# Side-chain changes in an antibody Fv directed at a molybdate transport regulator

The target, a molybdate transport system regulatory protein from Betaproteobacteria, has the sequence: MNRLPATLTAIEREGAITLLEADALGHTVSLTLLVTSFESIWQVGQQVTLAFKDTEVSLAKSLSGRISLRNRFPVTVESIDHGKVLTRVKLHLAGHPLFAVITTRAAHHLDLQAGDRIEALIKANEMAILE

The starting Fv is: VH: QVQLVQSGAEVKKPGSSVKVSCKASGYTFTNYAMHWVRQAPGQGLEWIGYILPDNGKTEYNQKFKDKATITADESTNTAYMELSSLRSEDTAVYYCARARGDNSYWGQGTLVTVSS VL: DIQMTQSPSTLSASVGDRVTITCSASSSVGSLHWYQQKPGKAPKLLIYTIWLLASGVPARFSGSGSGTEFTLTISSLQPDDFATYYCHQSLGLLLTFGQGTKVEVK

Numbering is sequential along the target, heavy chain (HC) and light chain (LC). The site consists mainly of strands. Initially the HC meets target Ala10 to Glu12, Thr28, Val44 and Arg70, while the LC meets Thr9, Asp23, Gly26, His27, Arg72, Pro74 and Glu119.

All structures and effects on binding are computed, not measured. Each candidate is built on, and compared with, the best design so far, termed the incumbent.

## HC Gly101 to Lys

Changing HC Gly101 to Lys appears unfavorable to predicted binding. This CDR-H3 glycine hydrogen-bonds through its backbone to target Thr28. The candidate cannot be placed reliably, but so close an approach may leave little room for a long side chain.

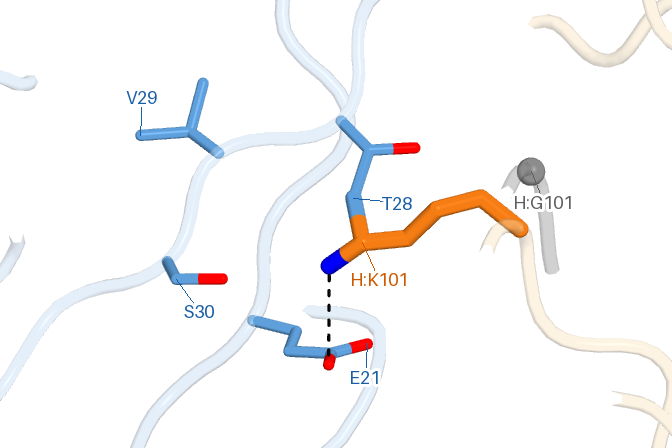
HC Gly101 to Lys, with the old residue gray, the new orange, and target Glu21, Thr28, Val29 and Ser30 blue. Throughout, dashed lines are the polar contacts of just the one model drawn; the description keeps to bonds found in a majority of the models.

## LC Ser31 to Pro

For LC Ser31 to Pro, the predicted outcome is a large loss of affinity. The serine, in CDR-L1, rests against target Gly26 and His27. No dependable complex emerges with proline, whose ring may distort the loop.

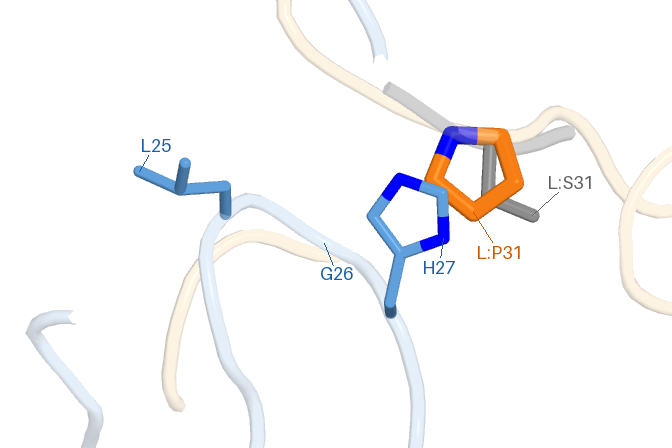
LC Ser31 to Pro, beside target Leu25, Gly26 and His27.

## HC Asn31 to Trp, LC Trp51 to Leu and LC Leu52 to Lys

The candidate combining HC Asn31 to Trp, LC Trp51 to Leu and LC Leu52 to Lys is predicted to bind worse. In CDR-H1, tryptophan keeps the main-chain pairing with target Ile11 and extends over Glu12 and Arg13, but forfeits asparagine's side-chain hydrogen bond to the Ile11 backbone.

In CDR-L2, Leu51 loses tryptophan's packing against target Pro74 and Glu119, and LC Ile50 also leaves Pro74. LC Lys52 gains a hydrogen bond to the backbone of target Arg72, although their positive charges lie close. Lost packing plausibly contributes, but no change is isolated.

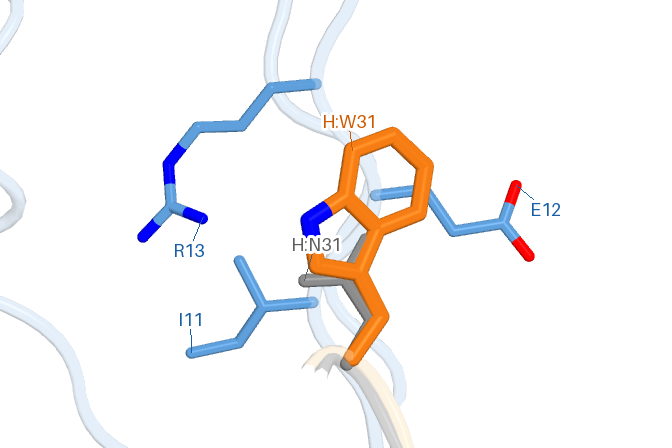
HC Asn31 to Trp, with target Ile11, Glu12 and Arg13.

## LC Leu91 to Ile

Carrying LC Leu91 to Ile, the Fv roughly matches the incumbent in modelled binding. Either isomer at this CDR-L3 position only grazes target Asp23, so little is apparently at stake. Leucine stays.

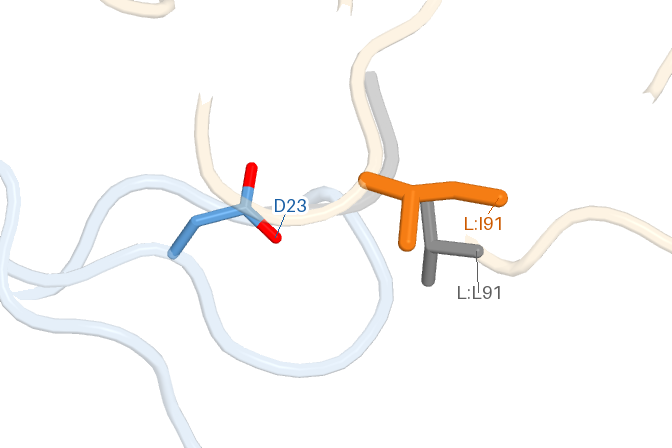
LC Leu91 to Ile, near target Asp23.

## HC Asp54 to His, LC Val29 to Ile and LC Leu52 to Arg

Together, HC Asp54 to His, LC Val29 to Ile and LC Leu52 to Arg increase predicted affinity. In CDR-H2, histidine reaches target Gln43, whereas aspartate has no persistent partner. Neither residue at LC position 29 engages the target steadily. LC Arg52 preserves packing against target Arg72 despite their like charges, while LC Ile50 loses contact with target Pro74. The gain cannot be apportioned, and all three changes enter the new incumbent.

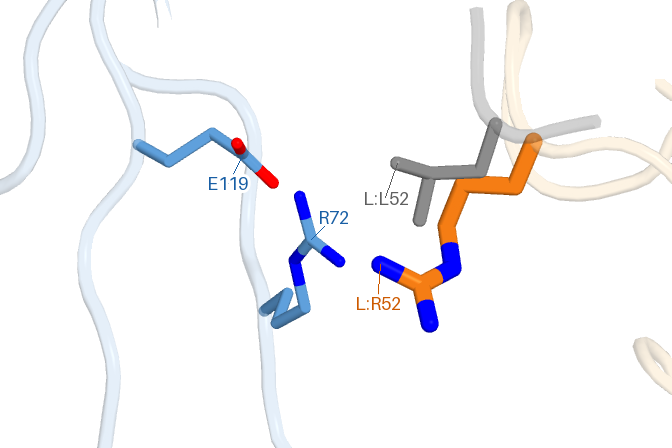
LC Leu52 to Arg, with target Arg72 and Glu119.

## LC Ser31 to Gln, Arg52 to Gln and Leu93 to Asn

Under LC Ser31 to Gln, Arg52 to Gln and Leu93 to Asn, computed binding is far worse. The replaced residues cover separate target patches: Gly26 and His27, Arg72, and Thr9, respectively. All three LC loops change at once, and without a trustworthy model of the complex the cause remains unresolved.

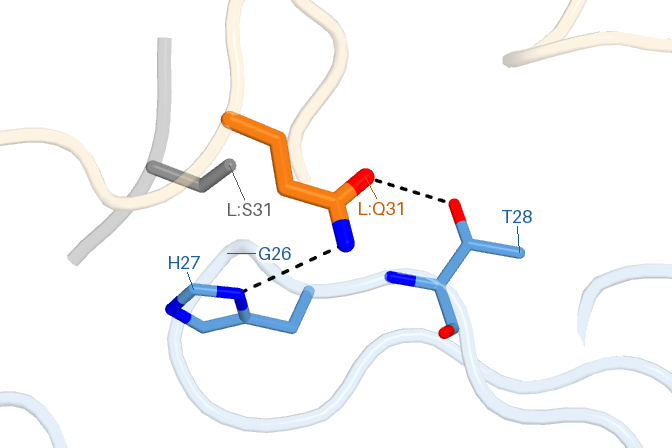
LC Ser31 to Gln, beside target Gly26, His27 and Thr28.

## LC Gly30 to Ser

Placed in the incumbent, LC Gly30 to Ser seems inconsequential for predicted binding. Serine retains the CDR-L1 backbone hydrogen bond to target His27 and adds bonds to His27 and the Leu25 backbone, while HC His54 gains contact with target Val44. These additions do not explain the neutral result, and glycine is kept.

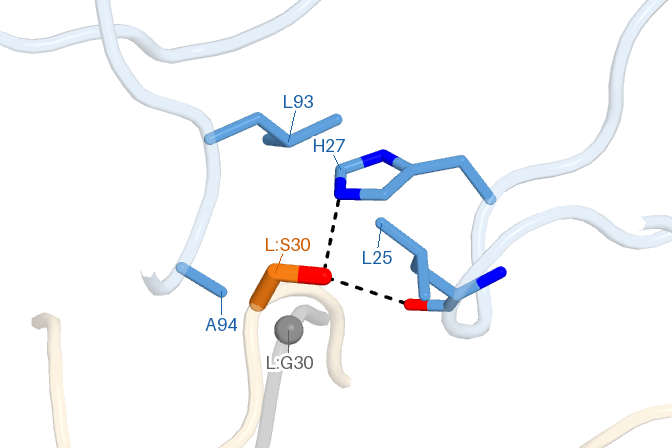
LC Gly30 to Ser, with target Leu25, His27, Leu93 and Ala94.

## HC Leu52 to Ile

For HC Leu52 to Ile, the prediction is essentially unchanged affinity. Both side chains lie against target Val44, suggesting that this hydrophobic CDR-H2 contact tolerates either branching pattern. The change is not adopted.

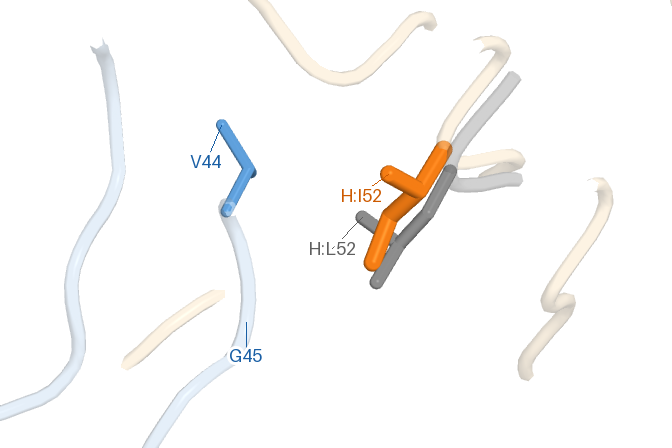
HC Leu52 to Ile, near target Val44 and Gly45.

## LC Ser31 to Asn

The LC Ser31 to Asn candidate is expected to bind better and becomes the incumbent. Asparagine keeps serine's packing against target Gly26 and His27, and also hydrogen-bonds to the Gly26 backbone and to His27. Its amide, both donor and acceptor, probably reaches partners that the shorter serine cannot.

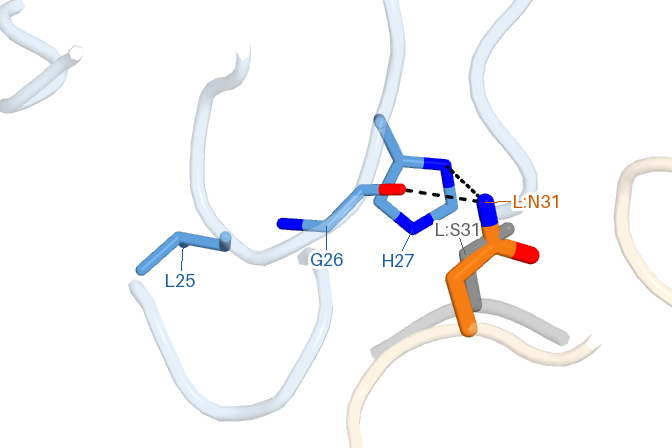
LC Ser31 to Asn, beside target Leu25, Gly26 and His27.

## LC Arg52 to Ile

With LC Arg52 to Ile, the Fv underperforms the incumbent in predicted binding. By this stage the arginine not only lies against target Arg72 but hydrogen-bonds to its backbone and forms a salt bridge with Glu119. Isoleucine merely brushes both. The polar interactions apparently outweigh the repulsion between arginines, and new packing of HC Arg100 against target Glu21 does not compensate for their loss.

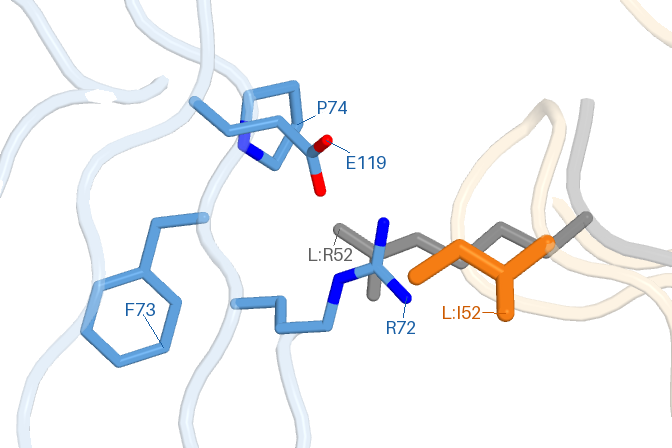
LC Arg52 to Ile, with target Arg72, Phe73, Pro74 and Glu119.

## HC Asn31 to Thr, LC Asn31 to His and LC Arg52 to Met

Jointly, HC Asn31 to Thr, LC Asn31 to His and LC Arg52 to Met sharply decrease computed affinity. Each removes a side chain that hydrogen-bonds to the target backbone, at Ile11, Gly26 and Arg72, respectively. Such bonds demand precise reach, which may explain the loss, but the candidate's placement is uncertain and the individual effects are inseparable.

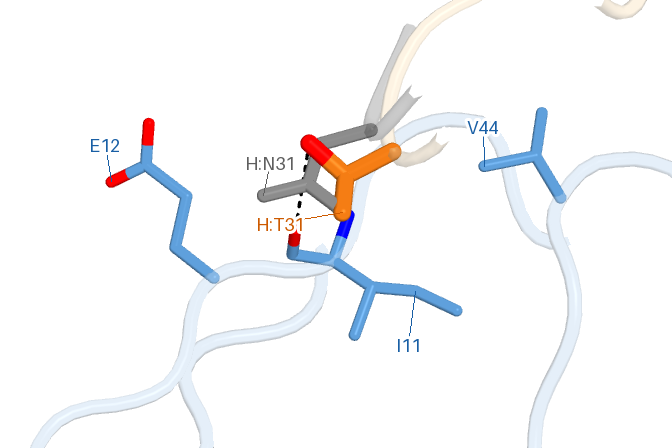
HC Asn31 to Thr, with target Ile11, Glu12 and Val44.

## LC Thr49 to Phe

Under LC Thr49 to Phe, predicted binding is far worse. Threonine in CDR-L2 sits against target Pro74, whereas phenylalanine lies on Thr28. LC Asn31 loses its hydrogen bond to target His27, and LC Trp51 and Leu91 part from target Glu119 and Leu25, respectively. Hydrogen bonds do appear between HC His54 and target Gln43, and between the backbones of LC Asn31 and target Gly26. Such scattered effects suggest that the bulky ring shifts the whole interface.

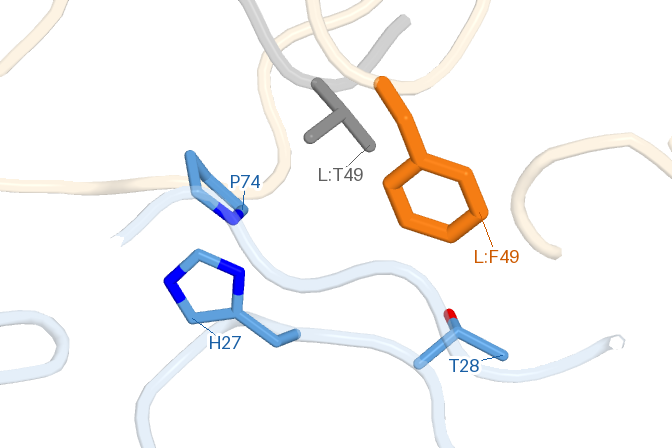
LC Thr49 to Phe, with target His27, Thr28 and Pro74.

## LC Ser90 to Arg

Changing LC Ser90 to Arg appears favorable to modelled binding and is carried forward. This CDR-L3 serine, initially hydrogen-bonded to target Asp23, only skims Asp23 and Gly26 in the incumbent. The longer arginine hydrogen-bonds to target Thr28, which may account for the gain even though HC Arg100 loses a salt bridge with target Glu21.

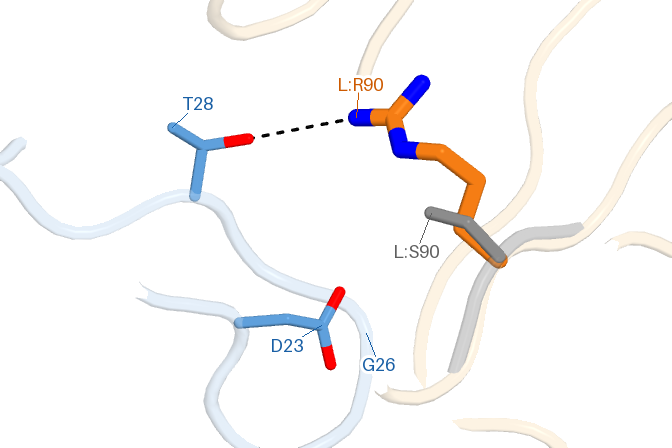
LC Ser90 to Arg, with target Asp23, Gly26 and Thr28.

## HC Asp102 to Ile

For HC Asp102 to Ile, the predicted outcome is a loss of affinity. The CDR-H3 aspartate now hydrogen-bonds to target Thr28, while isoleucine makes no lasting contact. Removing the acceptor probably explains the decline, and aspartate is retained.

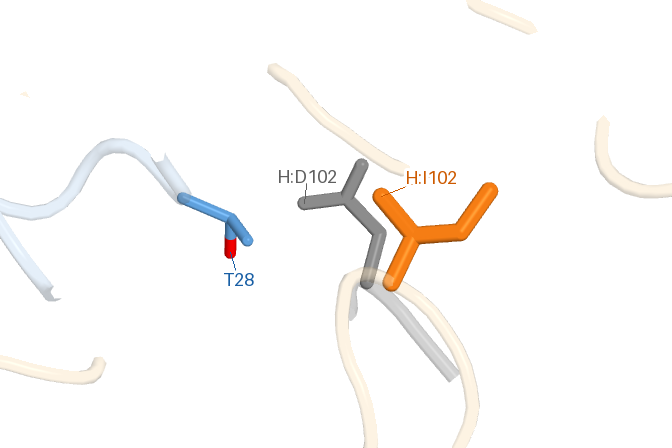
HC Asp102 to Ile, near target Thr28.

## What the target favors

The best design carries HC Asp54 to His with LC Val29 to Ile, Ser31 to Asn, Leu52 to Arg and Ser90 to Arg. Its interface is modelled confidently, and it is predicted to bind far better than the starting Fv.

Its sequence is: VH: QVQLVQSGAEVKKPGSSVKVSCKASGYTFTNYAMHWVRQAPGQGLEWIGYILPHNGKTEYNQKFKDKATITADESTNTAYMELSSLRSEDTAVYYCARARGDNSYWGQGTLVTVSS VL: DIQMTQSPSTLSASVGDRVTITCSASSSIGNLHWYQQKPGKAPKLLIYTIWRLASGVPARFSGSGSGTEFTLTISSLQPDDFATYYCHQRLGLLLTFGQGTKVEVK

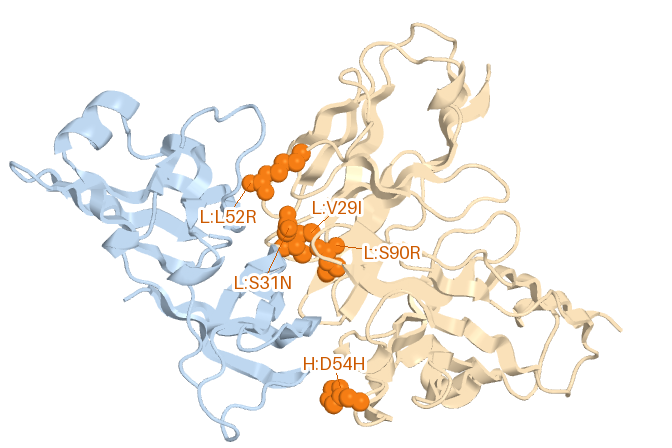
The final complex, with the target pale blue, the binder pale orange, and side chains that differ from the start as orange spheres.

The predictions favor polar side chains of suitable reach: LC Asn31 for target Gly26 and His27, LC Arg52 for target Glu119 and the Arg72 backbone, and LC Arg90 and HC Asp102 for target Thr28. Single changes support each. They also favor a compact residue at LC 49, beside target Pro74, and accept leucine or isoleucine at HC 52, against target Val44.

Other contacts lack an individual test: HC Asn31 with target Ile11, HC Tyr32 with Ala10 and Glu12, HC His54 with Gln43 and Val44, LC Trp51 with Pro74 and Glu119, and LC Leu93 with Thr9.

The predictions disfavor lysine in place of HC Gly101, proline at LC 31, phenylalanine at LC 49, and isoleucine in place of the hydrogen-bonding side chains at LC 52 and HC 102.